The target was the (S)-ureidoglycine aminohydrolase cupin domain-containing protein.

Target sequence: MVKFDKKKPTQEELTKLGVKEWGTWTKEVSEFPWEYDSKETFYVLEGEAEIASEGETISFGPGDLVTCYSGLKCTWNVKKPIKKHYRFGD

Starting nanobody, numbered sequentially along the chain: QVQLVESGGGLVQPGGSLRLSCVDSRSLDNLLIANWYRQAPGKERELVAALYKFGYTNYADSVKGRFTISRDNAKNTVYLQMRDLKPEDTAVYYCNLEYRNRRGDSPWGQGTQVTVSS

Predicted structure:
């Protein structure tokens, strides 16, 4: 069961998703637990962070499109102040 | 515009207590993270306390054990209970509420002044 994934999207994919119309989130260097009760898709603009769950970790930075699925329980570790577009739900 | 209002500040003696309130016109049902920041004259704004959905809290080391962040969804209010106040807690305190699927940036409120002085 896939809990999260990451890819480098094309500009065409970003346009079709409407990423520029999504919300914007920023976060300083920090570490915190998080639980997803709905899917989040986010596109990283600045910074660097990782998400760890049950022995698996993904790291991401500018240009990454990340999906975290409903049911994911994880720890966020923001390594460099991050800025992202994000959307919850389908 | 967002209708976020901080209140509850004032002048207090060292060792005193204050409870700050952050009232928002929006329901807290979609709130992901509630934050309190403060900014003293000549200093950068700093995170003081955060309340994450599912109950996790985080505090700056300088306020641990003295400050408590909480929320009352029925009143659309987030609180910062401050106890054992010290002169170094003197600052303007700002509330910042992060909601699911918000559009655009969330503006800062005007803040509420806390002054700890004899």
């Amino acid at each position: 069961m896939v809990k999260f994934d990451k890819k480098k999207p094309t500009q065409e994919e970003l346009t079709k998703l409407g990423v520029k119309e999504w919300g914007t989130w920023t976060k300083e260097v920090s570490e915190f637990p998080w639980e997803y009760d709905s899917k989040e898709t986010f596109y990283v603009l600045e910074g660097e962070a990782e998400i760890a769950s049950e022995g698996e970790t993904i790291s991401f930075g500018p240009g990454d499109l990340v999906t975290c699925y409903s049911g994911l329980k994880c720890t966020w570790n923001v390594k460099k102040p991050i800025k992202k577009h994000y959307r919850f739900g389908d | 515009q967002v209708q976020l209002v901080e209140s509850g500040g004032g002048l207090v003696q060292p060792g005193g207590s204050l409870r700050l309130s952050c009232v928002d016109s929006r329901s807290l049902d979609n709130l992901l993270i509630a934050n309190w920041y403060r900014q003293a004259p000549g200093k950068e704004r700093e995170l003081v306390a955060a309340l994450y959905k599912f109950g996790y809290t985080n505090y700056a080391d300088s306020v641990k054990g003295r400050f408590t962040i909480s929320r009352d969804n029925a009143k659309n209010t987030v609180y910062l209970q401050m106890r054992d106040l010290k002169p170094e807690d003197t600052a303007v305190y700002y509330c910042n509420l992060e909601y699911r699927n918000r559009r655009g940036d969330s503006p800062w409120g005007q803040g509420t002044q806390v002054t700890v002085s004899s």

All structures and changes in binding described here were predicted, and none was measured.

The first mutant was Leu32Glu/Tyr52Ile/Phe54Leu, and its modelled interface deteriorated relative to the starting design, which remained the incumbent. Binder Leu32 had rested on target Trp34 and Phe88, and Phe54 on target Glu35, while Tyr52 had hydrogen-bonded to target Lys27 and lain against Phe32 and Trp34. The mutant could not be placed reliably, perhaps because this aromatic patch suited neither an added charge nor the loss of two rings.

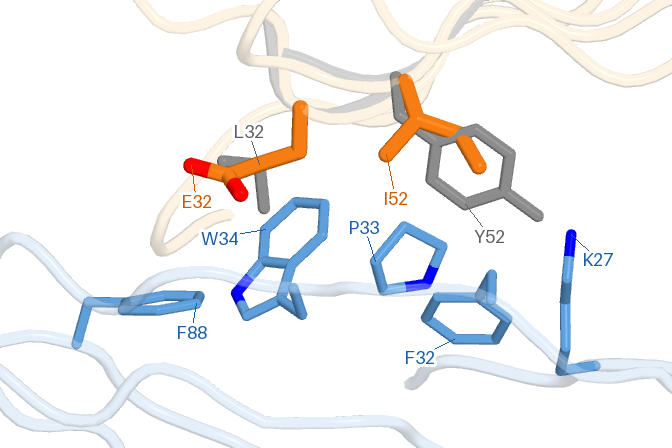
Tyr52Ile and Leu32Glu overlaid on the incumbent's pose, with old side chains gray, new ones orange and target residues, including Lys27, Trp34 and Phe88, blue. In every panel, a dashed line is a polar contact in that particular model; the description keeps to bonds found in a majority of the models.

Arg102Gln/Arg103Thr/Asp105Glu left the modelled interface essentially unchanged and was not kept. In CDR3, the hydrogen bonds from Arg102 to target Thr24 and Tyr86 gave way to glancing contacts, while positions 103 and 105 were peripheral before and after. The two arginines therefore seemed dispensable.

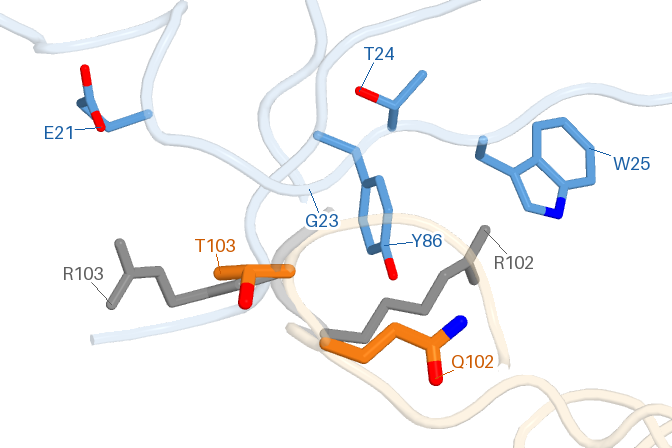
Arg102Gln and Arg103Thr beside target Glu21, Gly23, Thr24 and Tyr86.

With Tyr99Asp/Arg100Ala/Arg102Ser, the modelled interface deteriorated sharply. Arg100 had formed a salt bridge with target Asp37, hydrogen-bonded to Ser38 and leaned on Phe88, and the binder's backbone at 99 and 102 had bonded to target Tyr86. No dependable pose emerged. Shortening two long side chains at once may have removed too much contact surface.

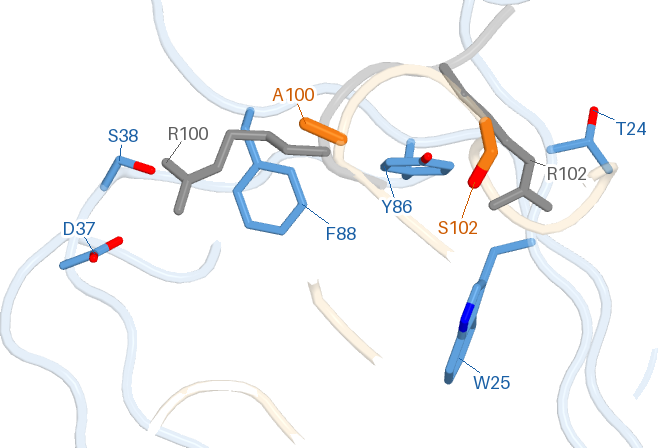
Arg100Ala and Arg102Ser overlaid on the incumbent's pose near target Asp37, Tyr86 and Phe88.

Phe54Asn/Glu98Met/Arg100Ser made the modelled interface deteriorate. Methionine could not be expected to reproduce the hydrogen bond from Glu98 to target Trp25, and the smaller residues at 54 and 100 offered less to target Glu35 and Phe88. With the pose uncertain, any of these could have been responsible.

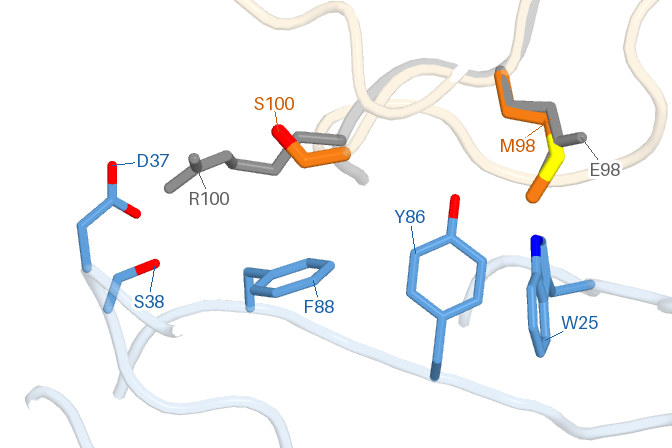
Arg100Ser and Glu98Met overlaid on the incumbent's pose near target Trp25, Asp37 and Phe88.

For Glu98Pro/Tyr99Ile/Asp105Tyr, the modelled interface also deteriorated, and the binder's placement was unclear. Proline removed the carboxylate that had bonded to target Trp25, and may have distorted the neighbouring backbone where binder residue 99 met target Tyr86.

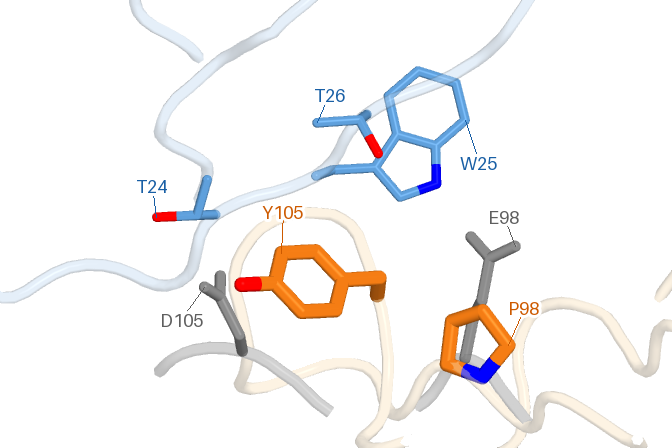
Glu98Pro and Asp105Tyr overlaid on the incumbent's pose near target Thr24, Trp25 and Thr26.

Tyr99Asp/Arg102Gln/Arg103Thr improved the modelled interface greatly and became the incumbent. Asp99 kept the backbone bond to target Tyr86. Gln102 and Gly104 now paired backbone to backbone with target Gly23 and Thr24, respectively, while Asn101 let go of target Phe88. CDR3 appeared to have settled along the target's strand. The same replacements at 102 and 103 had been neutral alongside Asp105Glu, which suggested that Asp99 mattered in this combination.

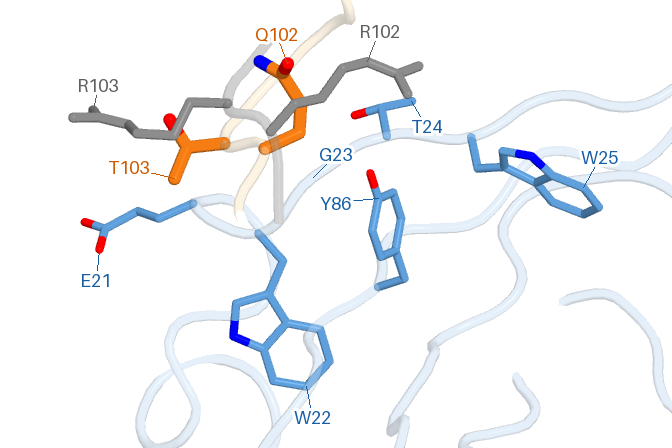
Arg102Gln and Arg103Thr beside target Trp22, Gly23, Thr24 and Tyr86.

After the single replacement Asp99Asn, the modelled interface deteriorated. The backbone bond to target Tyr86 survived, so the contacts did not explain the loss. Because the two side chains are nearly the same shape, the negative charge probably contributed.

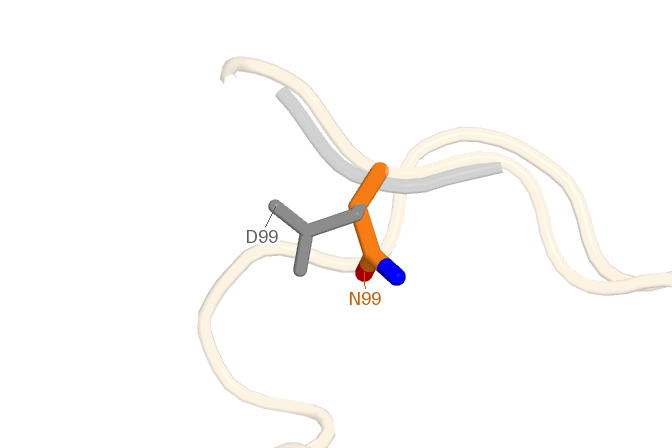
Asp99Asn, with no target residue near enough to be drawn.

The mutant Leu32Phe/Ile33Leu/Tyr56Phe brought a large deterioration of the modelled interface and gave no trustworthy pose. In the incumbent, Leu32 touched target Trp34 and Phe88, Ile33 touched target Trp25, and Tyr56 covered target Phe32 and Pro33. All the new residues were hydrophobic, so size, branching or the tyrosine hydroxyl presumably counted too.

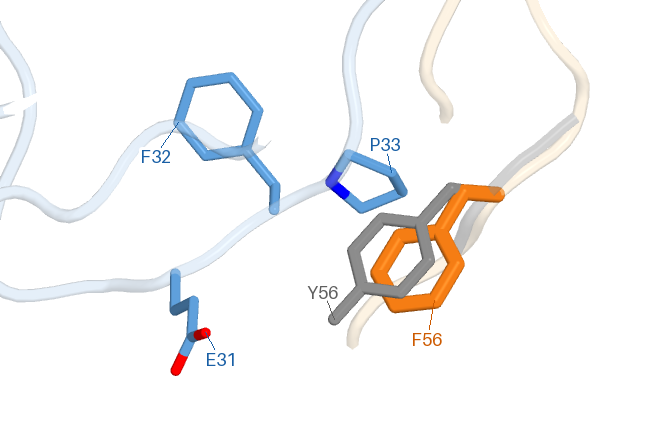
Tyr56Phe overlaid on the incumbent's pose near target Glu31, Phe32 and Pro33.

Arg100Glu improved the modelled interface and was carried forward. Glutamate still lay against target Phe88 but gave up the salt bridge to Asp37 and, in this model, the hydrogen bond to Ser38. The contacts did not account for the gain, though they showed that the salt bridge was not required in the prediction.

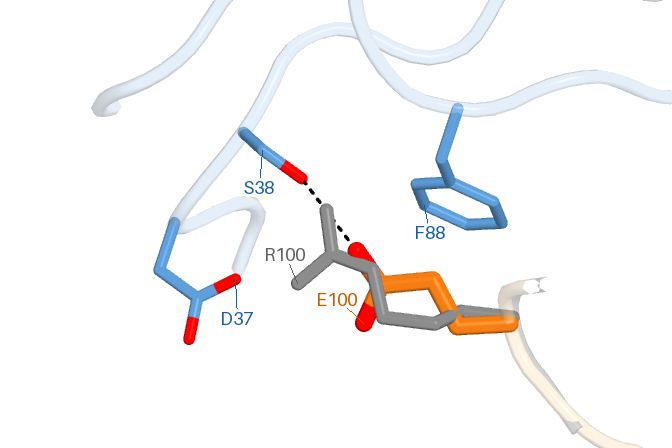
Arg100Glu beside target Asp37, Ser38 and Phe88.

With Phe54Asn/Gln102Lys/Gly104Leu, the modelled interface deteriorated severely, leaving the pose unresolved. Gly104 had been making backbone bonds with target Trp22 and Thr24, next to the bond from Gln102 to target Gly23. A side chain at 104 could have disrupted that pairing, although the lysine or the loss of the ring against target Glu35 might also have hurt.

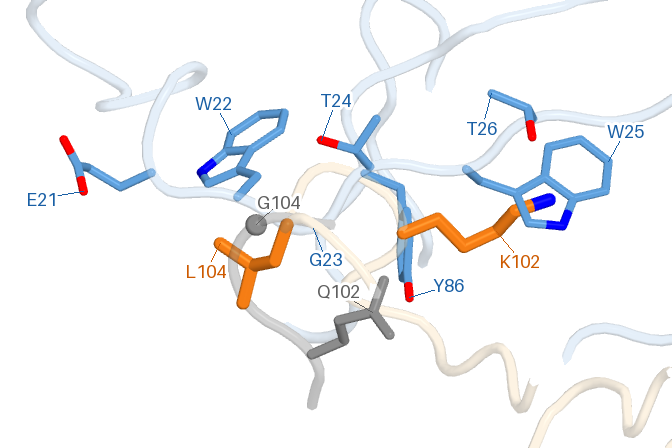
Gly104Leu and Gln102Lys overlaid on the incumbent's pose near target Trp22, Gly23 and Thr24.

Asn58Glu/Asn101Tyr/Asp105Glu gave an improved modelled interface and took over as incumbent. Position 58, previously without a lasting contact, gained a salt bridge to target Lys27. Glu105, one methylene longer than aspartate, settled against target Thr24 and reached Lys83. Binder Phe54 also picked up target Trp34, while Tyr101 found no stable partner. The new charge pairs were the likeliest cause, but neither was tested alone.

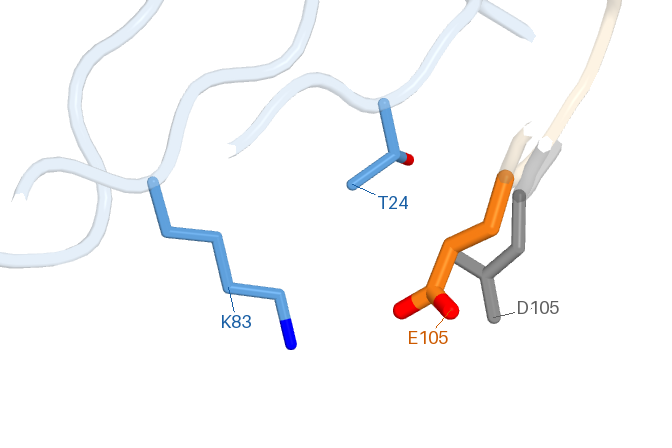
Asp105Glu beside target Thr24 and Lys83.

Ile33Leu/Lys53Glu/Glu98Asp caused the modelled interface to deteriorate greatly. Lys53 had lain across target Trp34 and paired with Asp37, which a glutamate would be expected to repel. The other replacements reshaped side chains that had both touched target Trp25. Without a reliable pose, these explanations stayed tentative.

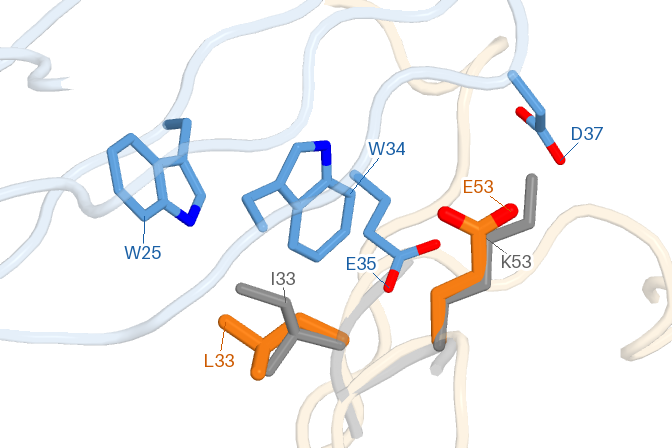
Lys53Glu and Ile33Leu overlaid on the incumbent's pose near target Trp25, Trp34 and Asp37.

With Gly104Arg alone, the modelled interface deteriorated sharply, and the binder could no longer be placed with confidence. The glycine's backbone bonds to target Trp22 and Thr24 probably required either a very close approach or a conformation that other residues adopt poorly.

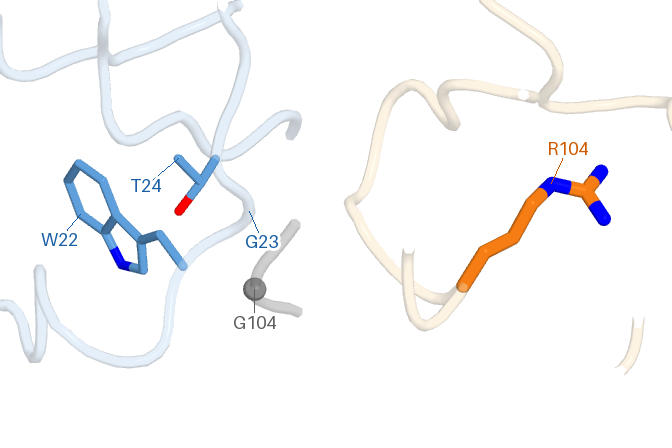
Gly104Arg overlaid on the incumbent's pose near target Trp22, Gly23 and Thr24.

Lys53Thr/Asp99Ser/Gly104Gln likewise produced a severe deterioration of the modelled interface, with no settled pose. It removed the lysine paired with target Asp37, the charge at 99 and the glycine bonded to the target's backbone, and each loss may have contributed.

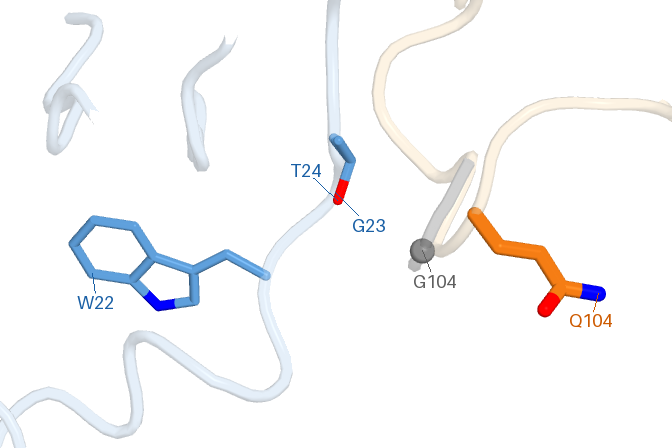
Gly104Gln beside target Trp22, Gly23 and Thr24.

In the mutant Ile33Thr/Asp99Glu/Ser106Ala, the modelled interface deteriorated. The smaller, more polar Thr33 lost the isoleucine's packing against target Trp25 and Trp34, a plausible cause given that contacts at 99 and 106 were unchanged. Elsewhere, Glu98 gained a hydrogen bond to target Trp25, but Glu105 lost its bridge to target Lys83. Glu100, which bonded to target Ser38 in the incumbent, lost that bond and sat near the like charge of Asp37.

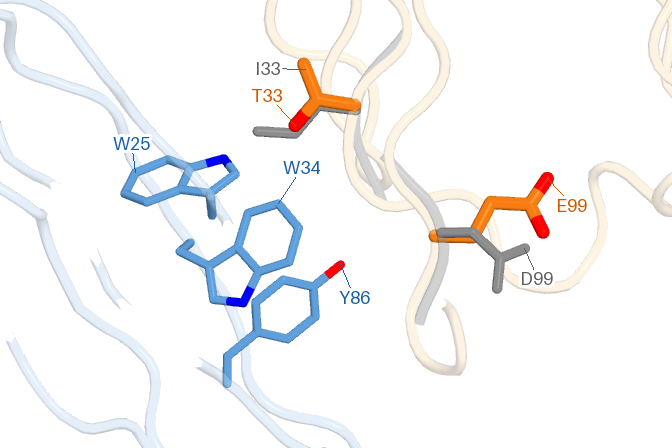
Ile33Thr and Asp99Glu beside target Trp25, Trp34 and Tyr86.

Glu100Arg/Thr103Arg/Glu105Ser made the modelled interface deteriorate steeply and left its geometry uncertain. It restored two starting arginines, undoing the favorable replacement beside target Phe88, and removed the partner of target Lys83. The result was consistent with a preference for a more acidic CDR3.

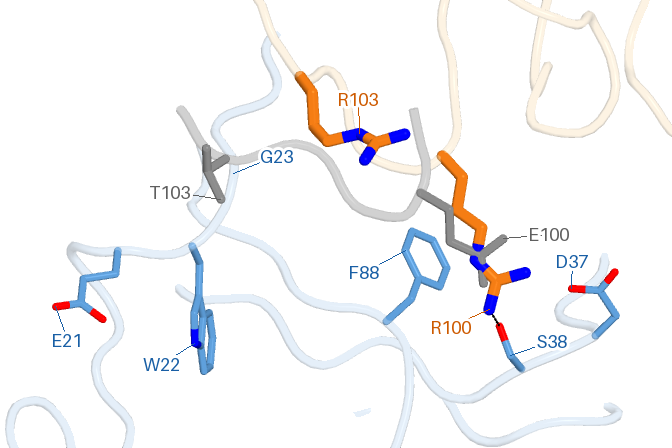
Glu100Arg and Thr103Arg beside target Glu21, Asp37, Ser38 and Phe88.

For Ile33Asp/Phe54Pro/Ser106Gly, the modelled interface deteriorated heavily, and no credible pose was found. Aspartate put a charge where Ile33 had met target Trp25 and Trp34, and proline removed the ring lying on target Trp34 and Glu35. Both seemed likelier causes than the loss of Ser106, which had only grazed target Thr24.

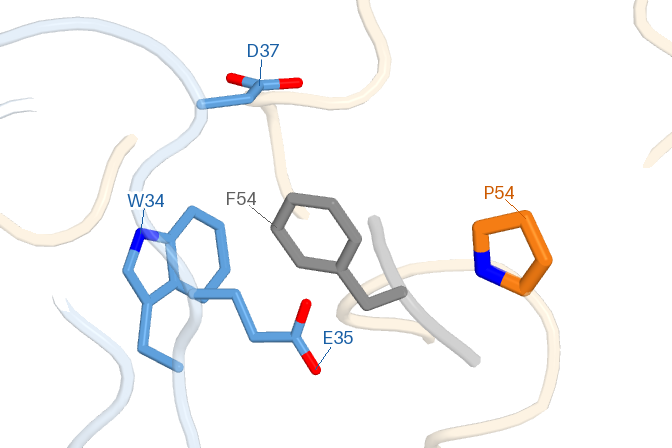
Phe54Pro overlaid on the incumbent's pose near target Trp34, Glu35 and Asp37.

Gly104Asp led to a large deterioration of the modelled interface, again without a dependable pose. Since an acid fared as poorly as a base where glycine had paired with target Trp22 and Thr24, the problem was probably the presence of a side chain, whatever its charge.

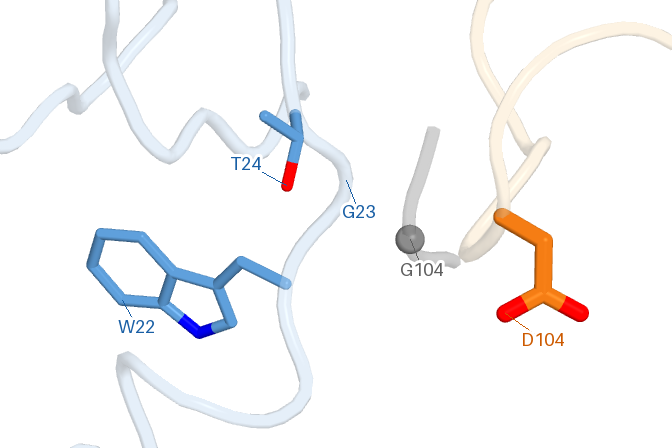
Gly104Asp beside target Trp22, Gly23 and Thr24.

The best design overall carried Asn58Glu/Tyr99Asp/Arg100Glu/Asn101Tyr/Arg102Gln/Arg103Thr/Asp105Glu. Its modelled interface was greatly improved over the start and was predicted with confidence.

Final sequence: QVQLVESGGGLVQPGGSLRLSCVDSRSLDNLLIANWYRQAPGKERELVAALYKFGYTEYADSVKGRFTISRDNAKNTVYLQMRDLKPEDTAVYYCNLEDEYQTGESPWGQGTQVTVSS

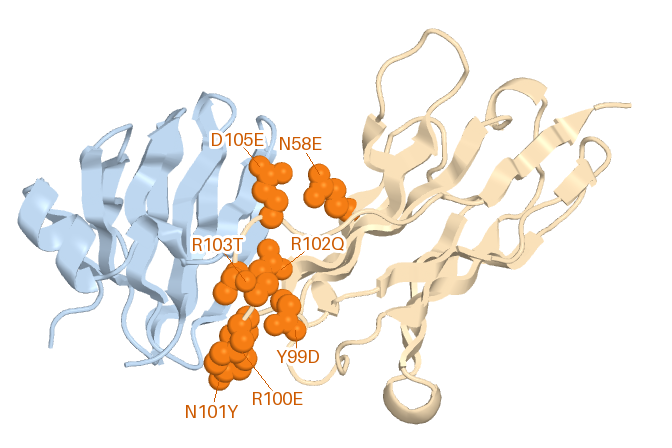
The final complex, with the target pale blue, the binder pale orange and side chains that differ from the start as orange spheres.

The predictions favored a binder that covered the target's aromatic surface around Trp25, Phe32, Trp34 and Phe88, using aliphatic Leu32 and Ile33 in CDR1 and aromatic Tyr52, Phe54 and Tyr56 in CDR2. They also favored matched charges, with Lys53 facing target Asp37, Glu58 facing target Lys27 and Glu105 facing target Lys83. In CDR3, the preferred arrangement had Glu98 on target Trp25, aspartate at 99 and Glu100 against target Ser38 and Phe88. Gln102 and Gly104 paired with the target's backbone from Trp22 to Thr24, and the glutamine also engaged target Tyr86.

The clearest thing to avoid in these models was a side chain at 104, followed by neutralizing Asp99 or returning arginine to 100. Reshaping the hydrophobic residues, making them polar or removing Lys53 was also disfavored, although that evidence came only from mutants with several replacements.